# A nanobody against a bacterial UspA domain

The target is a bacterial UspA domain-containing protein. All structures and binding effects here are model predictions, not experimental findings.

Target sequence: MDENKILLPYNFTDMDKKALEFICRTYVNHDDVSVTVFHAYSPVPDIDVSKSSVMEKMSSNLHYLRRQVIDQESRMIEIKQYLLSEGFKDSRVNYLYLPKKKDIAREIIQLARDERYHTIVLSRSGTVTSFFIPSVFNKVVTTLKNVTITIIT

Starting nanobody: QVQLQESGGGLVQAGGSLRLSCTASGRTFSELSMGWFRQAPGKDREFVAAISRSGDSTDNAGSVKGRFTISRDNAKNTVYLQMNSLKPEDTAVYYCAATYGVLLNVPLSYAYWGQGTQVTVSS

The two are predicted to dock like this:
């Protein structure tokens, strides 16, 4: 295994953008490094739209919610295109846009194990409390072994 | 860590039918939406068909609508493309792809790709 696989959980904050810029500055010229940008979206029920005439009459709210999920995925495509424009080859960049299940820290941990990421880049968000409420950072650090964690503050 | 393998390609006469299969290995096939893309010589890769992870939603490119049907069997971790009324213009390498996302007709949205299977339609 010669490739160093980086996971960047991304929640569209200014700090996440700084983490993305750090990855570009640090790794663009390392041909053995790949980057996956990860976002967990709020799922909309997968209702049978093959009967679209009926479903169009039933609920404009479902259409609106699906549109929001689609629009947010377009932002993930823009991030991938940004990484390509900075010089990453197509084979070295990807994104994962998957439905949120329960807890983002568990999703990051499961991805790191299942996809064998070597490095996780985490950004500090303005919503993280420092010592009374468990944060994504604390769960990831205490659970994963043999994984490099880089923190952008 | 999803690996995809296409099968079922080959040579067929115009007007004939062919069924492509794509088997996923790894994890959580039931959480993946699946798509078929194709690439003819000298042309860009184009969308053919997609199916949502539940199987409840499908989409087809206009050029194959009414002729191609995508389906899935989650128990077998397999997606199928039934291709009927085949035309010489359908000749291409067909690729299976998988995504967790919802933009199913965009190649950039697919994280996992098979190696492709050749379909040749003779006149």
């Amino acid at each position: 295994m010669d490739e160093n696989k980086i996971l960047l959980p991304y929640n569209f904050t200014d700090m996440d953008k700084k983490a993305l810029e750090f990855i570009c500055r640090t790794y663009v010229n390392h041909d053995d490094v790949s980057v996956t940008v990860f976002h967990a979206y709020s799922p909309v029920p997968d209702i049978d739209v093959s009967k679209s005439s009926v479903m169009e009459k039933m609920s404009s709210n479902l259409h609106y919610l699906r549109r929001q999920v689609i629009d947010q995925e377009s932002r993930m495509i823009e991030i991938k295109q940004y990484l390509l424009s900075e010089g990453f080859k197509d084979s070295r960049v990807n994104y994962l846009y998957l439905p949120k299940k329960k807890d983002i820290a568990r999703e990051i941990i499961q991805l790191a194990r299942d996809e064998r990421y070597h490095t996780i880049v985490l950004s500090r968000s303005g919503t993280v409390t420092s010592f009374f409420i468990p944060s994504v950072f604390n769960k990831v650090v205490t659970t994963l072994k043999n994984v490099t964690i880089t923190i952008i503050t | 860590q999803v690996q995809l393998q296409e099968s079922g390609g080959g040579l067929v006469q115009a007007g004939g039918s062919l069924r492509l299969s794509c088997t996923a290995s790894g994890r959580t096939f039931s959480e993946l939406s699946m798509g078929w893309f194709r690439q003819a010589p000298g042309k860009d890769r184009e969308f053919v068909a997609a199916i949502s992870r539940s199987g409840d939603s499908t989409d087809n490119a206009g050029s194959v609508k009414g002729r191609f049907t995508i389906s899935r069997d989650n128990a077998k971790n397999t997606v199928y493309l039934q291709m009927n009324s085949l035309k010489p213009e359908d000749t291409a390498v067909y690729y299976c792809a998988a995504t967790y996302g919802v933009l199913l007709n965009v190649p950039l949205s697919y994280a996992y790709w098979g190696q492709g299977t050749q379909v040749t339609v003779s006149s």

Numbering is sequential along each chain, not by an antibody scheme.

The starting design sits mainly on its CDR3 loop. Binder Val102, Leu103 and Leu108 lie along a target helix running through Ile70, Glu73, Ile77 and Lys80, while binder Tyr100, Gly101, Ala111 and Tyr112 meet the strand from Asn94 to Leu98. In CDR1, Arg27 and Glu31 form salt bridges with target Asp114 and Lys101 respectively.

Each variant is built on the incumbent, the best design so far, and replaces it only if predicted to bind better. All substitutions are in the binder.

## The CDR1 edge

Problem: Does glutamine in place of Glu31 make a weaker binder?

Solution: Yes, it is predicted to be weaker. Glu31 pairs with target Lys101, whereas glutamine, similar in size but uncharged, holds no steady contact, so the charge probably matters. Binder Tyr112 also loses its hydrogen bond to target Glu115.

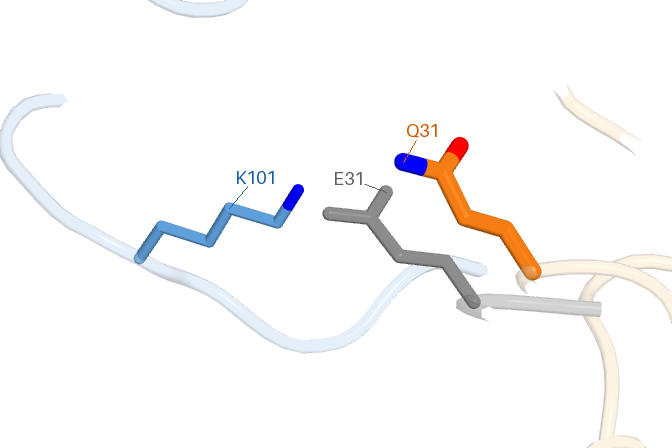
Glutamine in place of Glu31 near Lys101, with the old side chain gray, the new one orange and target residues blue. Throughout, dashed lines are the polar contacts of just the one model drawn; some don't hold up in repeat predictions, and the text doesn't count them.

## CDR3 along the helix and strand

Problem: With tyrosine in place of Val106, does binding match, exceed or fall short of the incumbent's?

Solution: Predicted binding falls short. Valine only grazes target Ile77, and with tyrosine the model finds no convincing placement for the binder. A large ring may not fit here.

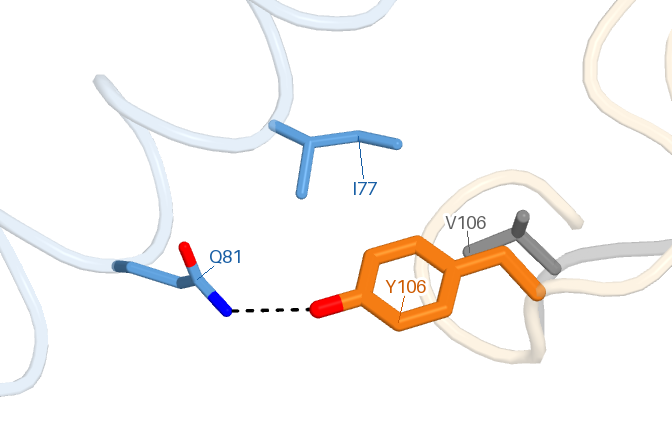
Tyrosine in place of Val106, with target Ile77 and Gln81.

Problem: Would valine in place of Leu103, together with threonine in place of Val106, bind better or worse?

Solution: Better, by prediction, and this variant becomes the incumbent. Val103 keeps leucine's backbone hydrogen bond and packing with target Glu73 but trades Ile70 for Ile77. Thr106, like valine, just brushes Ile77, and binder Ser109 gains a hydrogen bond to target Tyr95. The loop may be better seated, though neither substitution can be credited alone.

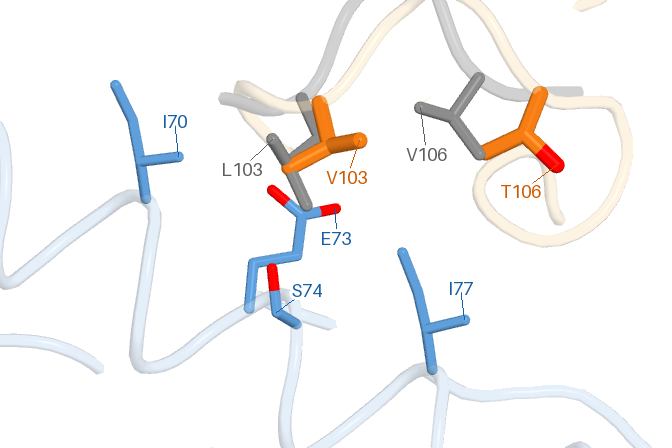
Valine in place of Leu103 and threonine in place of Val106, with target Ile70, Glu73, Ser74 and Ile77.

Problem: Does histidine in place of Ser109 weaken or strengthen the association?

Solution: It greatly weakens the modelled association. Serine's small hydroxyl bonds to target Tyr95, while histidine leaves the binder's position uncertain. Its ring probably needs more room than the site offers.

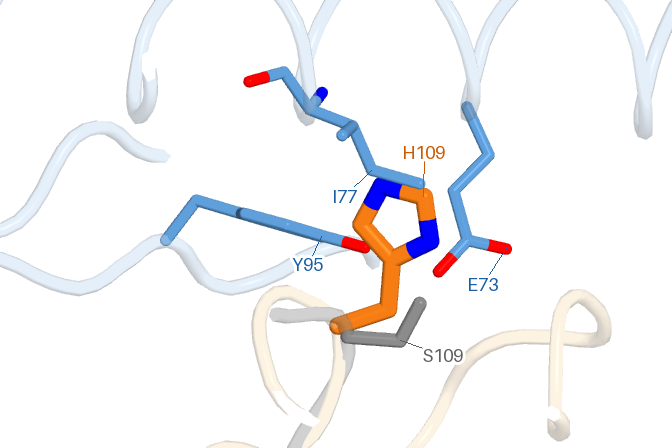
Histidine in place of Ser109, laid onto the incumbent's pose, with target Glu73, Ile77 and Tyr95.

Problem: True or false: proline in place of Leu108 would favor binding.

Solution: False; it is predicted to disfavor binding strongly. Leucine rests against target Ile77, Lys80 and Gln81, and its backbone hydrogen-bonds to Lys80. Proline gives no reliable pose, plausibly because it shortens that nonpolar reach and constrains the backbone.

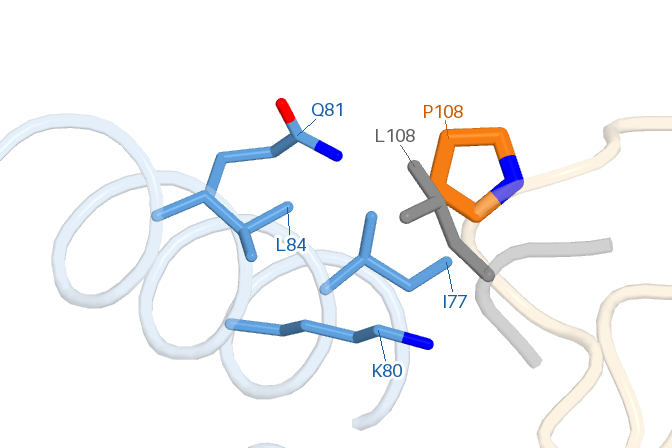
Proline in place of Leu108, with target Ile77, Lys80, Gln81 and Leu84.

Problem: How does a variant with tryptophan in place of Ser109 fare?

Solution: It fares far worse in the prediction. Serine's bond to target Tyr95 gives way to an unresolved complex. As with histidine, crowding between helix and strand is a likely cause.

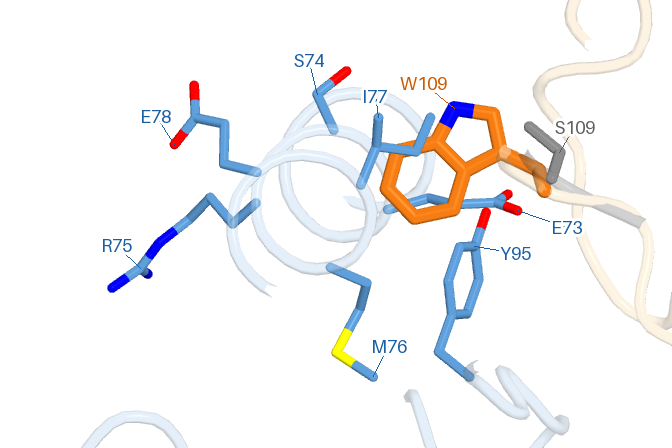
Tryptophan in place of Ser109, laid onto the incumbent's pose, with target Glu73 through Glu78 and Tyr95.

Problem: Do phenylalanine in place of Leu108 and leucine in place of Tyr110 together make a weaker binder?

Solution: Yes, a much weaker one is predicted. Leu108 fits against the target helix, and Tyr110 lightly touches target Lys80 and Asn94, but the variant has no dependable placement. Both new side chains are hydrophobic, so shape may matter, though either substitution could be responsible.

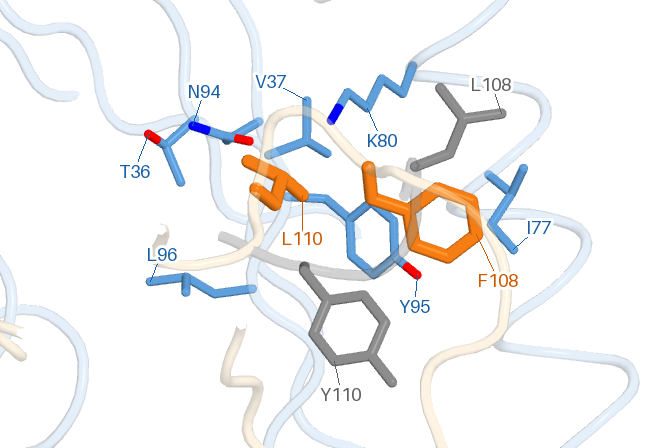
Phenylalanine in place of Leu108 and leucine in place of Tyr110, laid onto the incumbent's pose, with target Ile77, Lys80 and Asn94 among the residues drawn.

Problem: With leucine in place of Thr106, does binding match, exceed or fall short of the incumbent's?

Solution: Computed binding falls far short. Threonine merely skims target Ile77, yet leucine leaves the pose in doubt. Taken with the tyrosine variant, this suggests the loop prefers a compact, beta-branched residue here.

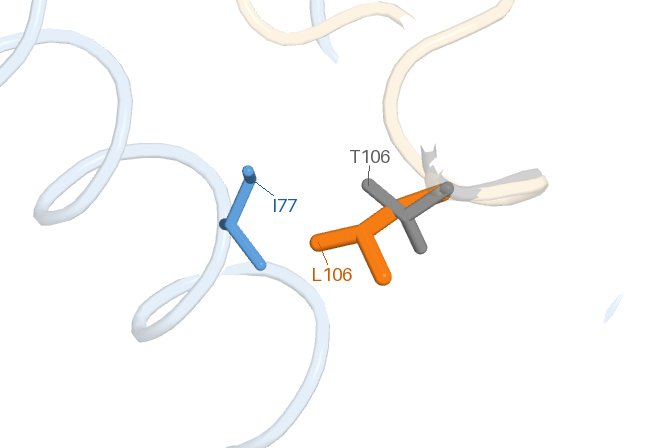
Leucine in place of Thr106, laid onto the incumbent's pose, with target Ile77.

## The flanks of CDR3 and their neighbors

Problem: Would proline in place of Tyr112 bind better or worse?

Solution: Worse, according to the model. Tyrosine lies against target Leu96 and hydrogen-bonds to Glu115. Proline, lacking both the aromatic ring and the hydroxyl, keeps no steady contact. Binder Arg53 also loses its hydrogen bond to target Tyr41.

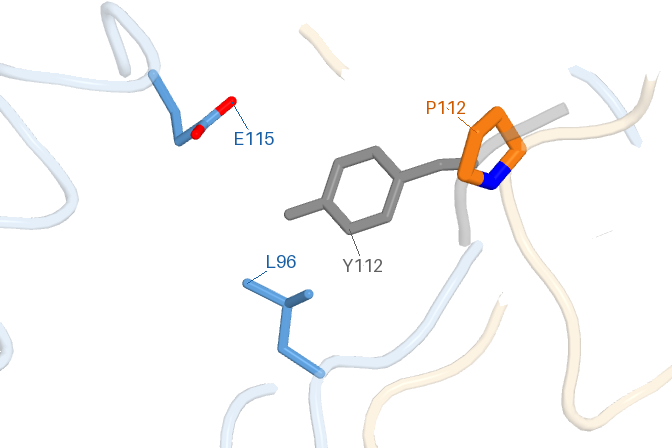
Proline in place of Tyr112, with target Leu96 and Glu115.

Problem: Does tryptophan in place of Tyr110 weaken or strengthen the association?

Solution: It sharply weakens the predicted association, and no clear pose emerges. Tyrosine's faint contacts with target Lys80 and Asn94 do not explain this; it may instead support the loop's shape.

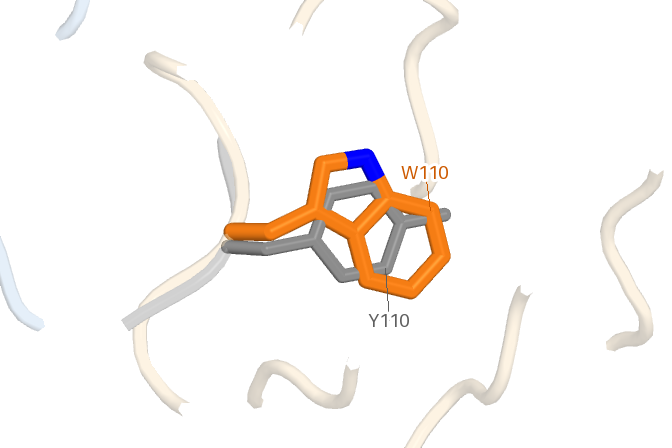
Tryptophan in place of Tyr110, laid onto the incumbent's pose, with no target residue close enough to be drawn.

Problem: True or false: aspartate in place of Gly101 would favor binding.

Solution: False; it is expected to disfavor binding heavily. In the incumbent, glycine makes only glancing contact with target Glu73 and Tyr97. Aspartate yields no trustworthy placement, perhaps because it brings a negative charge close to Glu73.

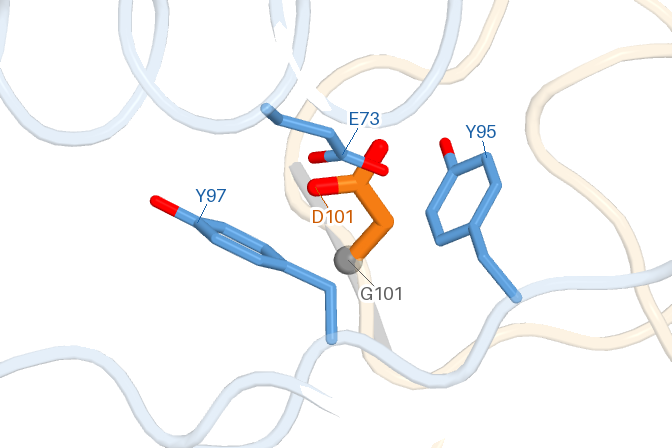
Aspartate in place of Gly101, laid onto the incumbent's pose, with target Glu73, Tyr95 and Tyr97.

Problem: How does a variant with asparagine in place of Gly101 fare?

Solution: It fares better in the prediction and becomes the incumbent. Where glycine hardly reaches the target, asparagine hydrogen-bonds to the backbone of Tyr95 and Tyr97 and nestles against Tyr95. Its neutral amide can both donate and accept hydrogen bonds, which suits a strand edge and suggests that aspartate's trouble is charge rather than size.

Nearby, binder Val102 gains packing on target Tyr41 and Tyr97 while leaving Ile70, and binder Ser109 now leans on Tyr95 instead of bonding to it. Binder Arg53 loses its bond to Tyr41.

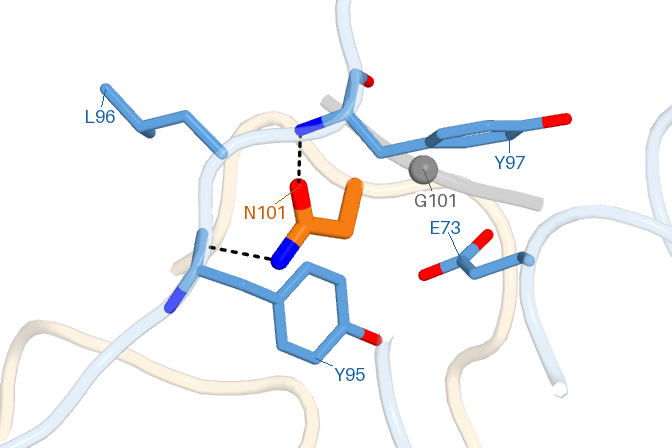
Asparagine in place of Gly101, with target Glu73, Tyr95, Leu96 and Tyr97.

Problem: Do asparagine in place of Arg27 and arginine in place of Ser109 together make a weaker binder?

Solution: Yes, far weaker as modelled, with no settled pose. The variant gives up Arg27's salt bridge to target Asp114 and puts a long side chain where serine fits against target Tyr95. Either could hurt, and their effects cannot be separated.

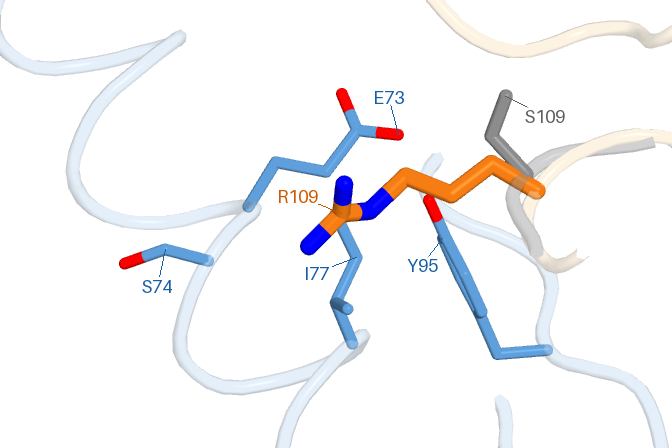
Arginine in place of Ser109, laid onto the incumbent's pose, with target Glu73, Ser74, Ile77 and Tyr95.

Problem: With lysine in place of Tyr110, does binding match, exceed or fall short of the incumbent's?

Solution: It is predicted to fall far short, and the binder's placement becomes unclear. Tyrosine's marginal contacts with target Lys80 and Asn94 again explain little. Since tryptophan also does poorly, the loop may need tyrosine's particular shape.

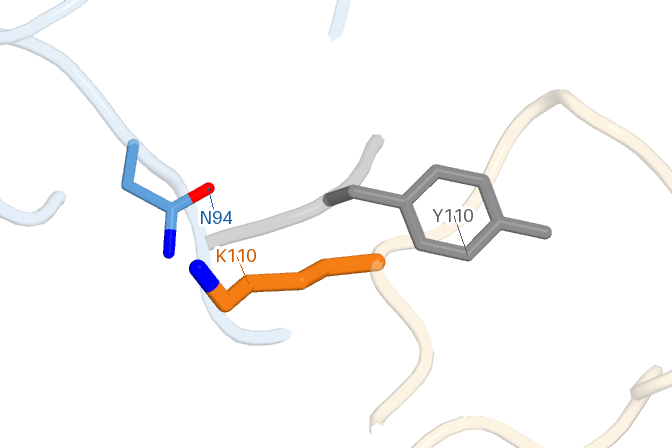
Lysine in place of Tyr110, with target Asn94.

Problem: Would glutamate in place of Tyr100 bind better or worse?

Solution: Much worse, by prediction. Tyrosine covers target Leu96 and Leu98, whereas glutamate produces no credible pose. A carboxylate is probably costly to bury against these nonpolar side chains.

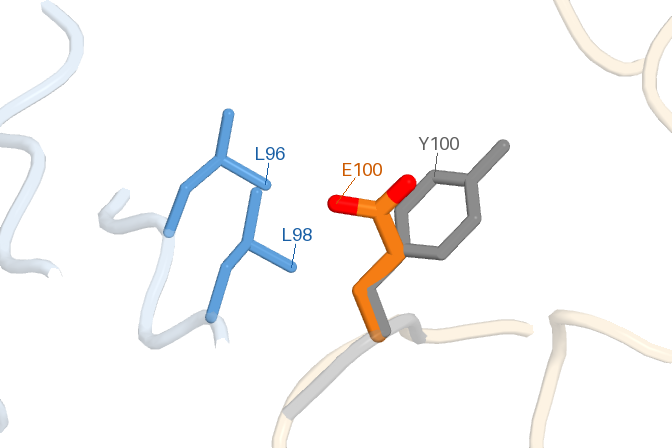
Glutamate in place of Tyr100, laid onto the incumbent's pose, with target Leu96 and Leu98.

Problem: Does isoleucine in place of Ala111 weaken or strengthen the association?

Solution: It strengthens the predicted association and is kept. In the incumbent, alanine scarcely meets target Asn94, while isoleucine packs against both Asn94 and Leu96. The larger nonpolar side chain appears to fill available space over the strand.

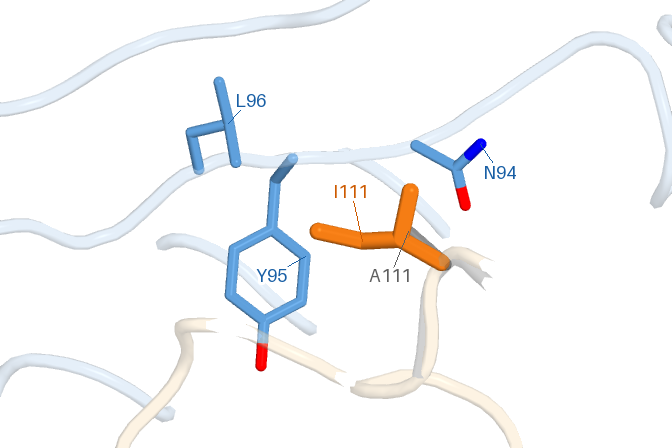
Isoleucine in place of Ala111, with target Asn94, Tyr95 and Leu96.

## The whole interface

The best design carries Asn101, Val103, Thr106 and Ile111. It is predicted to bind far better than the starting nanobody, with a confidently modelled interface.

Final nanobody: QVQLQESGGGLVQAGGSLRLSCTASGRTFSELSMGWFRQAPGKDREFVAAISRSGDSTDNAGSVKGRFTISRDNAKNTVYLQMNSLKPEDTAVYYCAATYNVVLNTPLSYIYWGQGTQVTVSS

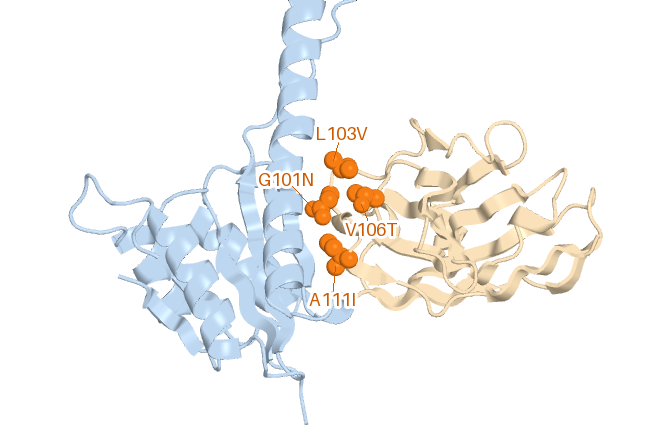
The final complex, with the target pale blue, the binder pale orange and side chains that differ from the start as orange spheres.

Along the target strand, the predictions favor a neutral amide at binder position 101 to bond with the backbone of Tyr95 and Tyr97, and nonpolar cover for Leu96 from binder Tyr100 and Ile111. Binder Val102 adds packing against target Tyr41 and Tyr97.

On the helix, they favor binder Leu108 against target Ile77, Lys80 and Gln81, with the backbones of the valines at 102 and 103 bonding to target Glu73. At the rim, the favored design pairs binder Arg27 with target Asp114 and binder Tyr112 with target Glu115, and retains Glu31.

The predictions disfavor negative charge at binder positions 100 and 101, proline at 108 and 112, and larger side chains at 106 and 109. They also favor keeping Tyr110, despite how little of the target it touches.